# A nanobody against a Chloroflexota nucleotidyltransferase domain

The nanobody in these trials covered a mixed surface on a nucleotidyltransferase domain-containing protein from Chloroflexota: a helix bearing acidic and aromatic side chains, a neighboring strand, and a loop leading into a helix with basic residues. All structures and changes in binding described here came from computation, not experiment.

Target sequence: MQKRRTQLEAKFGRAWQVAEQGAALLKSEFGAERVAVFGSLLAPNLFHHRSDVDLAVWGLPEDDYFRAVGRLQSLDGQISVDLVVVEMASPRLQKKIAHEGKLL

Starting nanobody: QVQLQESGGGLVQAGGSLRLSCAASGRTSSIYIVGWFRQAPGKEREFVATISFSSGSTYYTDSVKGRFTISRDNAKNTVYLQMNSLKPDDTAVYYCAALLLLGRVSSDQPQIDYWGQGTQVTVSS

In silico complex, binder last:
């Protein structure tokens, strides 16, 4: 139990590092206006070994979507990154991100 | 929902050509952007090329520029990757992916990436 909890805590730390690296990458390489993290990174009791990093981005040119996905996927071989372009998301998801997300 | 099926892979000698197809079925009117990725054994999946259905713009990773061309056939709901001057380093499973805008229809779902099963490309020297 202690080993498993310690391994999960380490993965949580790496996931936050990936989130920060992803935000910086989206801003510097793709000109993104804002980036937020949402989902299980903001709720450590819900974070588990299969959890992804959820990033929301504003101002990503839509033509760059898969190029950005590719860059984000290369940040860490063990941490998956899901990318939501907020301007293209449903109104319900936009509201969730606005209320629950943390700007990076 | 959307289903993507890649085809056209195979064994080819260096310098040869292959054309991969990504055929889409289902709710294809929601497809917005298509991309090709590839994954060699023991390596991470990497971006290869993308085409926007709205603008027609295309982009390629540096290692394939001038050799690969992504194109679209709207009548057949198919995206192609023409691969010329193939090198052994191009050996990989090639996946197509599509971004759909389902958020206006489904209030709970994020934008959704659909991925194909992959097609093997093997370039021998």
């Amino acid at each position: 139990m202690q080993k498993r909890r310690t391994q999960l805590e380490a993965k949580f730390g790496r996931a936050w590092q990936v989130a920060e690296q992803g935000a910086a990458l989206l801003k510097s390489e793709f000109g993104a206006e804002r980036v937020a993290v949402f989902g299980s990174l903001l709720a450590p009791n819900l974070f588990h070994h299969r959890s992804d990093v959820d990033l929301a981005v504003w101002g990503l040119p839509e033509d760059d979507y898969f190029r950005a996905v590719g860059r984000l996927q290369s940040l860490d071989g063990q941490i998956s990154v899901d990318l939501v372009v907020v301007e293209m998301a449903s109104p319900r998801l936009q509201k969730k991100i606005a209320h629950e997300g943390k700007l990076l | 929902q959307v289903q993507l099926q890649e085809s056209g892979g195979g064994l080819v000698q260096a310098g040869g050509s292959l054309r991969l197809s990504c055929a889409a079925s289902g709710r294809t009117s929601s497809i917005y952007i298509v991309g090709w990725f590839r994954q060699a054994p023991g390596k991470e999946r990497e971006f290869v090329a993308t085409i926007s259905f709205s603008s027609g713009s295309t982009y390629y990773t540096d290692s394939v520029k001038g050799r690969f061309t992504i194109s679209r056939d709207n009548a057949k709901n198919t995206v192609y990757l023409q691969m010329n001057s193939l090198k052994p380093d191009d050996t990989a499973v090639y996946y197509c992916a599509a971004l759909l805008l389902l958020g206006r229809v489904s209030s709970d779902q994020p934008q959704i990436d659909y991925w194909g099963q992959g097609t093997q490309v093997t370039v021998s020297s």

Residues are numbered sequentially along each chain, not by an antibody scheme. At the start, binder I33, F37, F47, A97 and L99 gathered around target F66. Binder Y32 reached target E62 and M88, the CDR2 serines hydrogen-bonded to target D63, and CDR3 extended from target Y65 across the strand to R92. Each trial began from the best design so far.

## The CDR loops across the site

Trial 1 introduced I33->L/Y59->R/P110->E, and predicted binding was stronger. Binder L33 kept the contact with target F66 and added D63. Binder R59 formed a salt bridge with target D64, which tyrosine had only grazed, while position 110 traded a faint contact with target L93 for one with S90. No single substitution could be credited, and all three were carried forward.

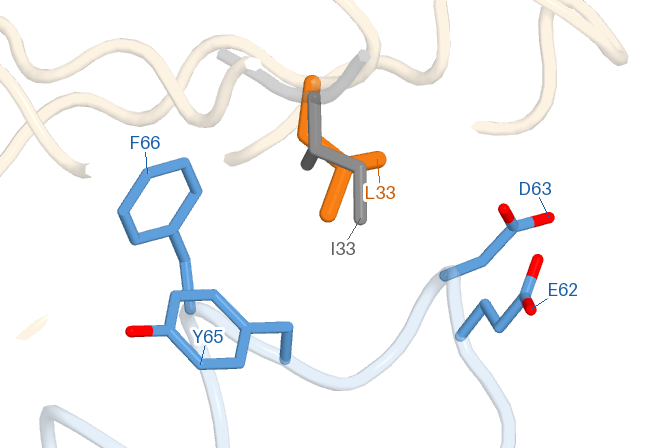
Binder I33->L beside target E62, D63, Y65 and F66, with the old side chain in gray, the new one in orange and target residues in blue. Only one of the repeated predictions is pictured each time, with dashes for its possible hydrogen bonds; only those that persist from model to model count as bonds in the text.

Trial 2, R104->D in CDR3, scored above the best design so far and was kept. Neither side chain held a steady contact with the target. Elsewhere, binder E44 gained a hydrogen bond to target S74, and binder S52 switched from target D63 to E62. Removing a positive charge from a loop facing target R92 may have helped, though no direct contact showed this.

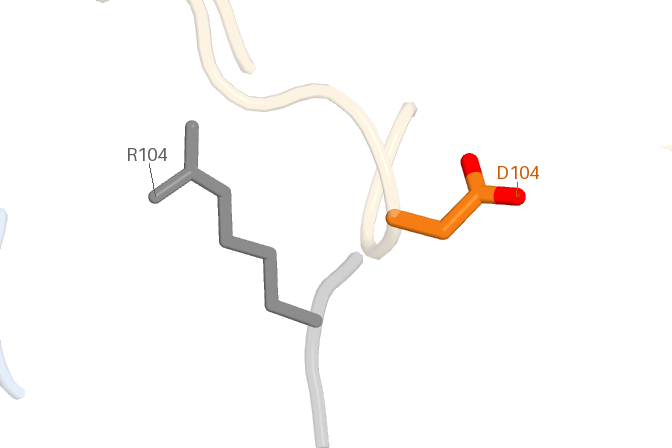
Binder R104->D, with the old binder laid onto the new pose and no target residue near enough to draw.

Trial 3 combined L33->A/E110->R/D113->L and was computed to be unfavorable. Binder A33 still touched target F66 but no longer Y65. Binder R110 gained a salt bridge with target D82 while giving up the glutamate's hydrogen bonds to S90, and binder L113 left target Y65 for F66 and V69. The lost contacts may have outweighed the new ones, but the effects could not be separated.

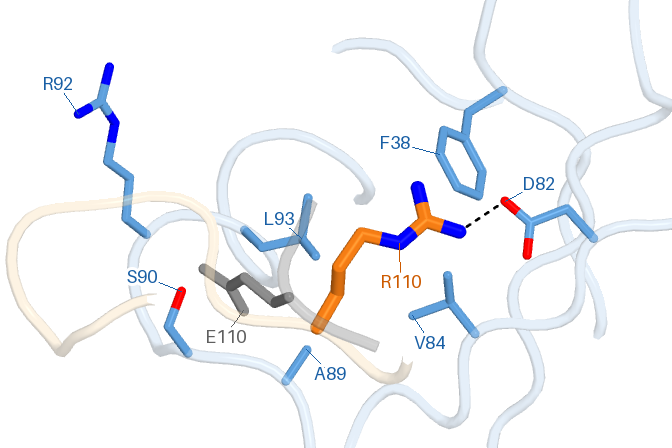
Binder E110->R among target F38, D82, V84, A89, S90, R92 and L93.

## Around target F66

In trial 4, G35->D in CDR1 made predicted binding much weaker. The glycine had lightly touched target F66, and the variant could not be placed on the target with confidence. A carboxylate would probably be costly to bury beside that aromatic ring.

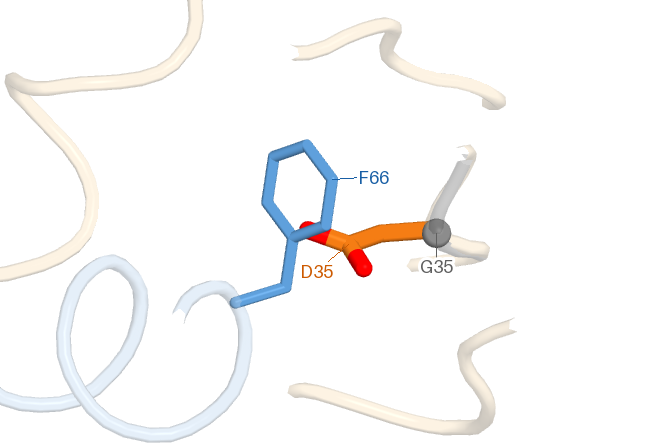
Binder G35->D near target F66, with the variant laid onto the earlier design's pose.

Trial 5 made G35->L and scored far below the best design so far. Again no reliable binding arrangement emerged. Leucine is uncharged and normally suits an aromatic neighbor, so lack of room seemed a better explanation than charge alone.

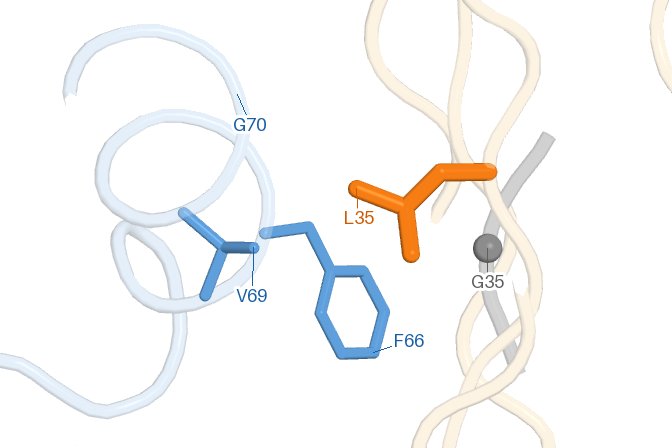
Binder G35->L with target F66, V69 and G70.

Trial 6, T50->S in CDR2, weakened predicted binding. Both residues only brushed target D63 and F66. Binder S52 and S55 regained hydrogen bonds to target D63, while the bonds from binder E44 to target S74 and from binder S52 to target E62 disappeared. The threonine methyl may have supported local packing, but the direct contacts did not explain the result.

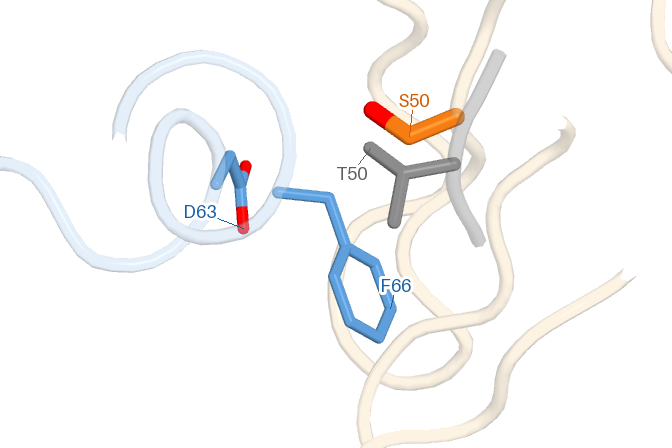
Binder T50->S beside target D63 and F66.

## The target strand

Trial 7 tested Q111->V in CDR3, which was computed to be unfavorable. Glutamine had rested against target V84 and hydrogen-bonded to the backbone of V85. Valine, shorter and without an amide, made no lasting contact, and neighboring binder E110 lost its bond to the backbone of target S90. The strand apparently called for both reach and a polar tip.

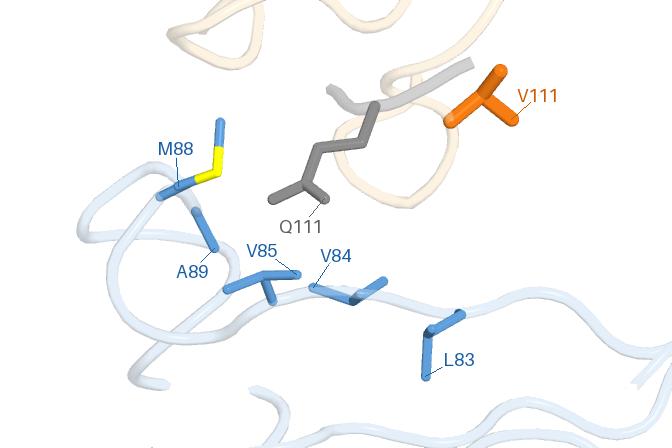
Binder Q111->V with target L83, V84, V85, M88 and A89.

## The acidic patch at target E62 and D63

With S52->R, trial 8 scored below the best design so far. The serine's hydrogen bond to target E62 gave way to salt bridges with E62 and D63, so the contacts alone did not account for the outcome. Salt bridges do not always repay the cost of stripping water from charges and immobilizing a long side chain, which may have been the case here.

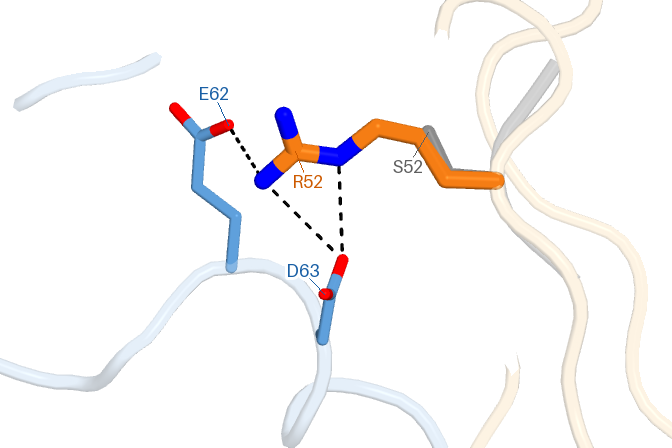
Binder S52->R beside target E62 and D63.

Trial 9 made Y32->D in CDR1, and predicted binding was far weaker. Tyrosine had hydrogen-bonded to target E62 and lain against both E62 and M88. Aspartate lost those contacts and put a negative charge close to E62. Repulsion and lost packing probably both contributed.

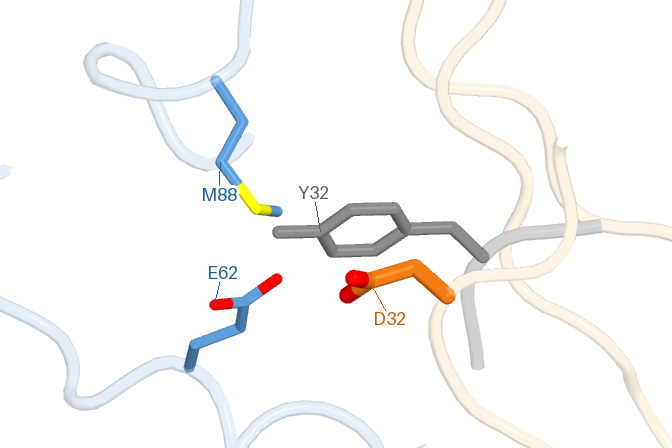
Binder Y32->D with target E62 and M88.

## CDR3, from target Y65 to R92

Trial 10, D113->T, was computed to be favorable and was carried forward. Aspartate had touched and hydrogen-bonded to target Y65, whereas threonine leaned on F66. Elsewhere in the loop, binder S107 gained a backbone hydrogen bond to target R92, and binder D108 gained a salt bridge with R92 and contact with L93. A small neutral residue may have suited the aromatic surroundings and let CDR3 settle differently.

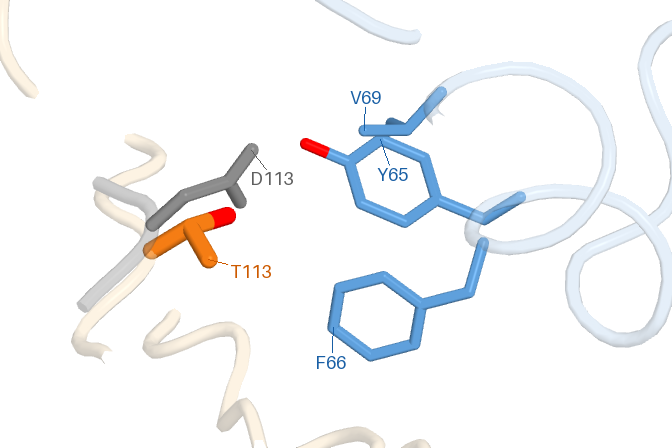
Binder D113->T near target Y65, F66 and V69.

Trial 11 applied S107->A/E110->P/T113->D and scored far below the new best design so far. Binder A107 lay against target R92 without the earlier backbone bond, and binder D113 returned to target Y65. Proline at 110 only grazed target L93, losing the glutamate's hydrogen bonds to S90 and salt bridge with R92. Binder D104, which by now reached target S90 and R92, lost both. Undoing trial 10 likely explained part of the drop, but each substitution's share was unknown.

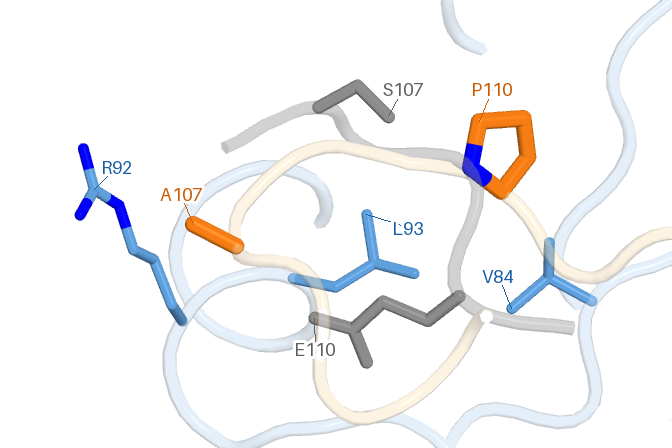
Binder E110->P and S107->A with target V84, R92 and L93, the old binder laid onto the new pose.

## The acidic and aromatic helix and its surroundings

In trial 12, S52->I left predicted binding about the same and was not adopted. Isoleucine replaced the hydrogen bond to target E62 with packing against E62 and D63, while binder T50 and L99 lost contact with target F66. The serine's hydrogen bond thus appeared replaceable, and added bulk alone seemed not to explain the arginine result.

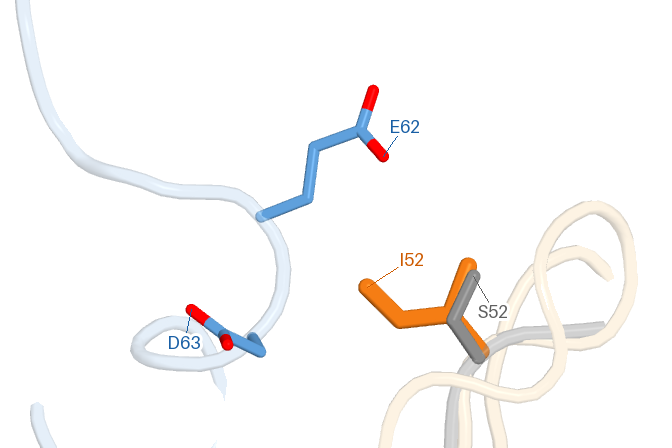
Binder S52->I beside target E62 and D63.

Trial 13 combined S52->E/L101->Y/E110->R and was computed to be strongly unfavorable. Before, binder S52 had bonded to target E62, binder L101 had touched M88, and binder E110 had engaged S90, R92 and L93. The variant's placement was too uncertain to assign new contacts. Glutamate near the acidic patch and arginine near target R92 could each have caused repulsion, and tyrosine could have crowded M88, but none was tested alone.

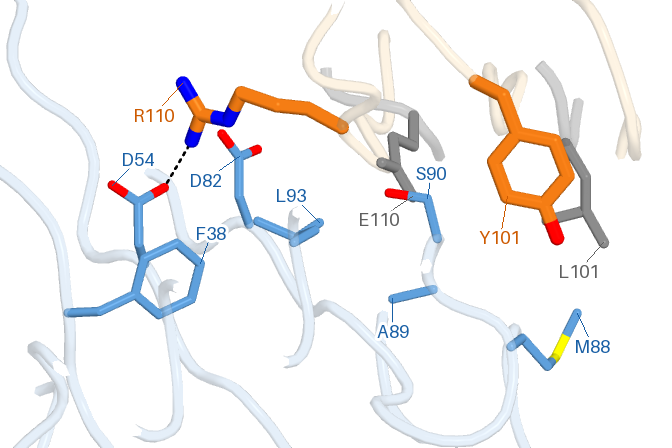
Binder E110->R and L101->Y among target F38, D54, D82, M88, A89, S90 and L93.

For G35->Y in trial 14, predicted binding was much weaker. Where glycine had just reached target F66, tyrosine yielded no dependable model of the complex. Acidic, aliphatic and aromatic replacements had now fared alike, suggesting that F66 needed the space glycine left open.

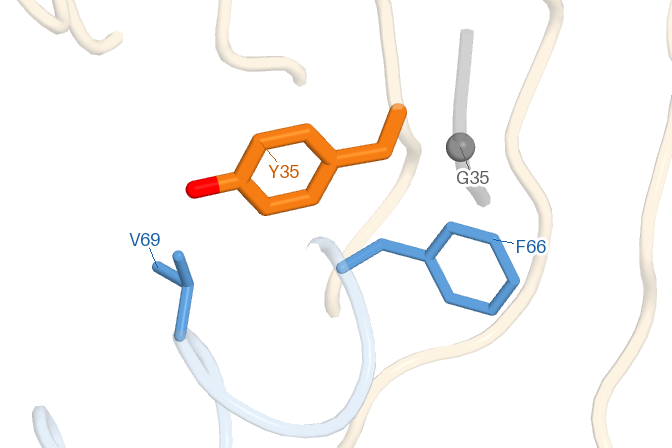
Binder G35->Y with target F66 and V69.

Trial 15, R59->A, scored about level with the best design so far, so arginine stayed. Both residues lay against target D63, and the salt bridge with D64 seen in trial 1 was already absent. The long charged side chain apparently added little in this design.

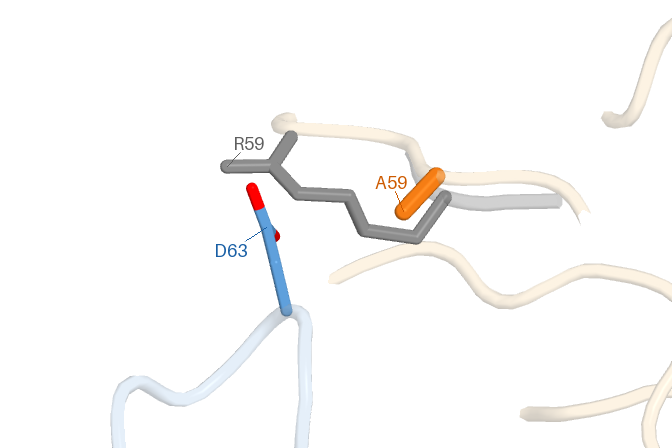
Binder R59->A beside target D63.

Trial 16 tried S54->T in CDR2, which was computed to be roughly neutral and was not kept. Serine had skimmed target E62, and threonine made no persistent contact, as would fit a position at the rim of the interface.

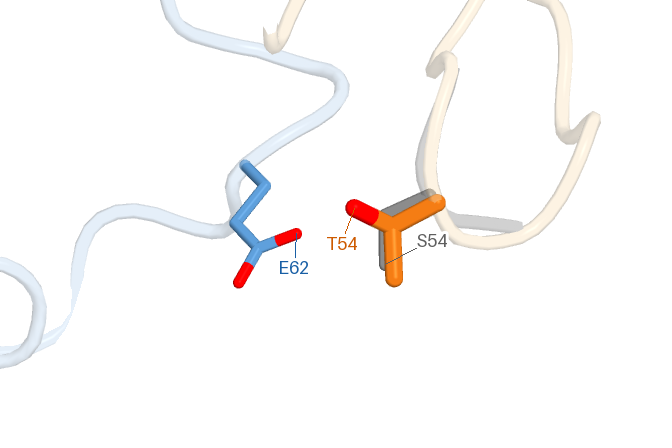
Binder S54->T near target E62.

In trial 17, V34->I in CDR1 brought no appreciable change in predicted binding, and valine was retained. Each residue made only marginal contact with target F66, so the extra carbon probably added little to the interface.

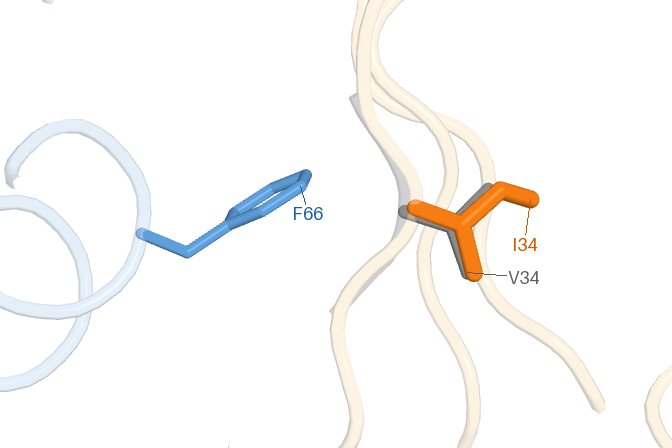
Binder V34->I near target F66.

## The whole interface

The best design overall came from trial 10 and carried I33->L/Y59->R/R104->D/P110->E/D113->T. Its predicted binding was far stronger than that of the starting nanobody, and its interface was modelled with confidence.

Final nanobody: QVQLQESGGGLVQAGGSLRLSCAASGRTSSIYLVGWFRQAPGKEREFVATISFSSGSTRYTDSVKGRFTISRDNAKNTVYLQMNSLKPDDTAVYYCAALLLLGDVSSDQEQITYWGQGTQVTVSS

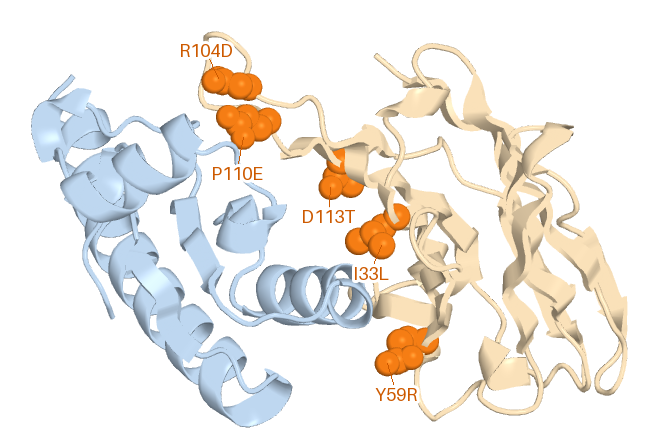
The whole final complex, with the target in pale blue, the binder in pale orange and side chains that differ from the start as orange spheres.

The predictions favored a largely nonpolar cradle for target F66, formed by binder L33, F37, F47, T50, A97, L99 and T113, with glycine at 35 apparently leaving room for the ring. Threonine was preferred to serine at 50 and to aspartate at 113. Beside this core, they favored an aromatic hydrogen-bond donor at binder 32 for target E62 and M88, and glutamine at 111 to reach the strand backbone.

Toward target S90, R92 and K96, the predictions favored an acidic CDR3 with D104, D108 and E110, although only D104 was tested alone. Binder positions 34, 52, 54 and 59 tolerated isoleucine, isoleucine, threonine and alanine, respectively. The changes to avoid were a bulkier residue at 35, a negative charge at 32, a short nonpolar residue at 111 and arginine at 52. Replacing E110 also looked risky, though that evidence came only from combined substitutions.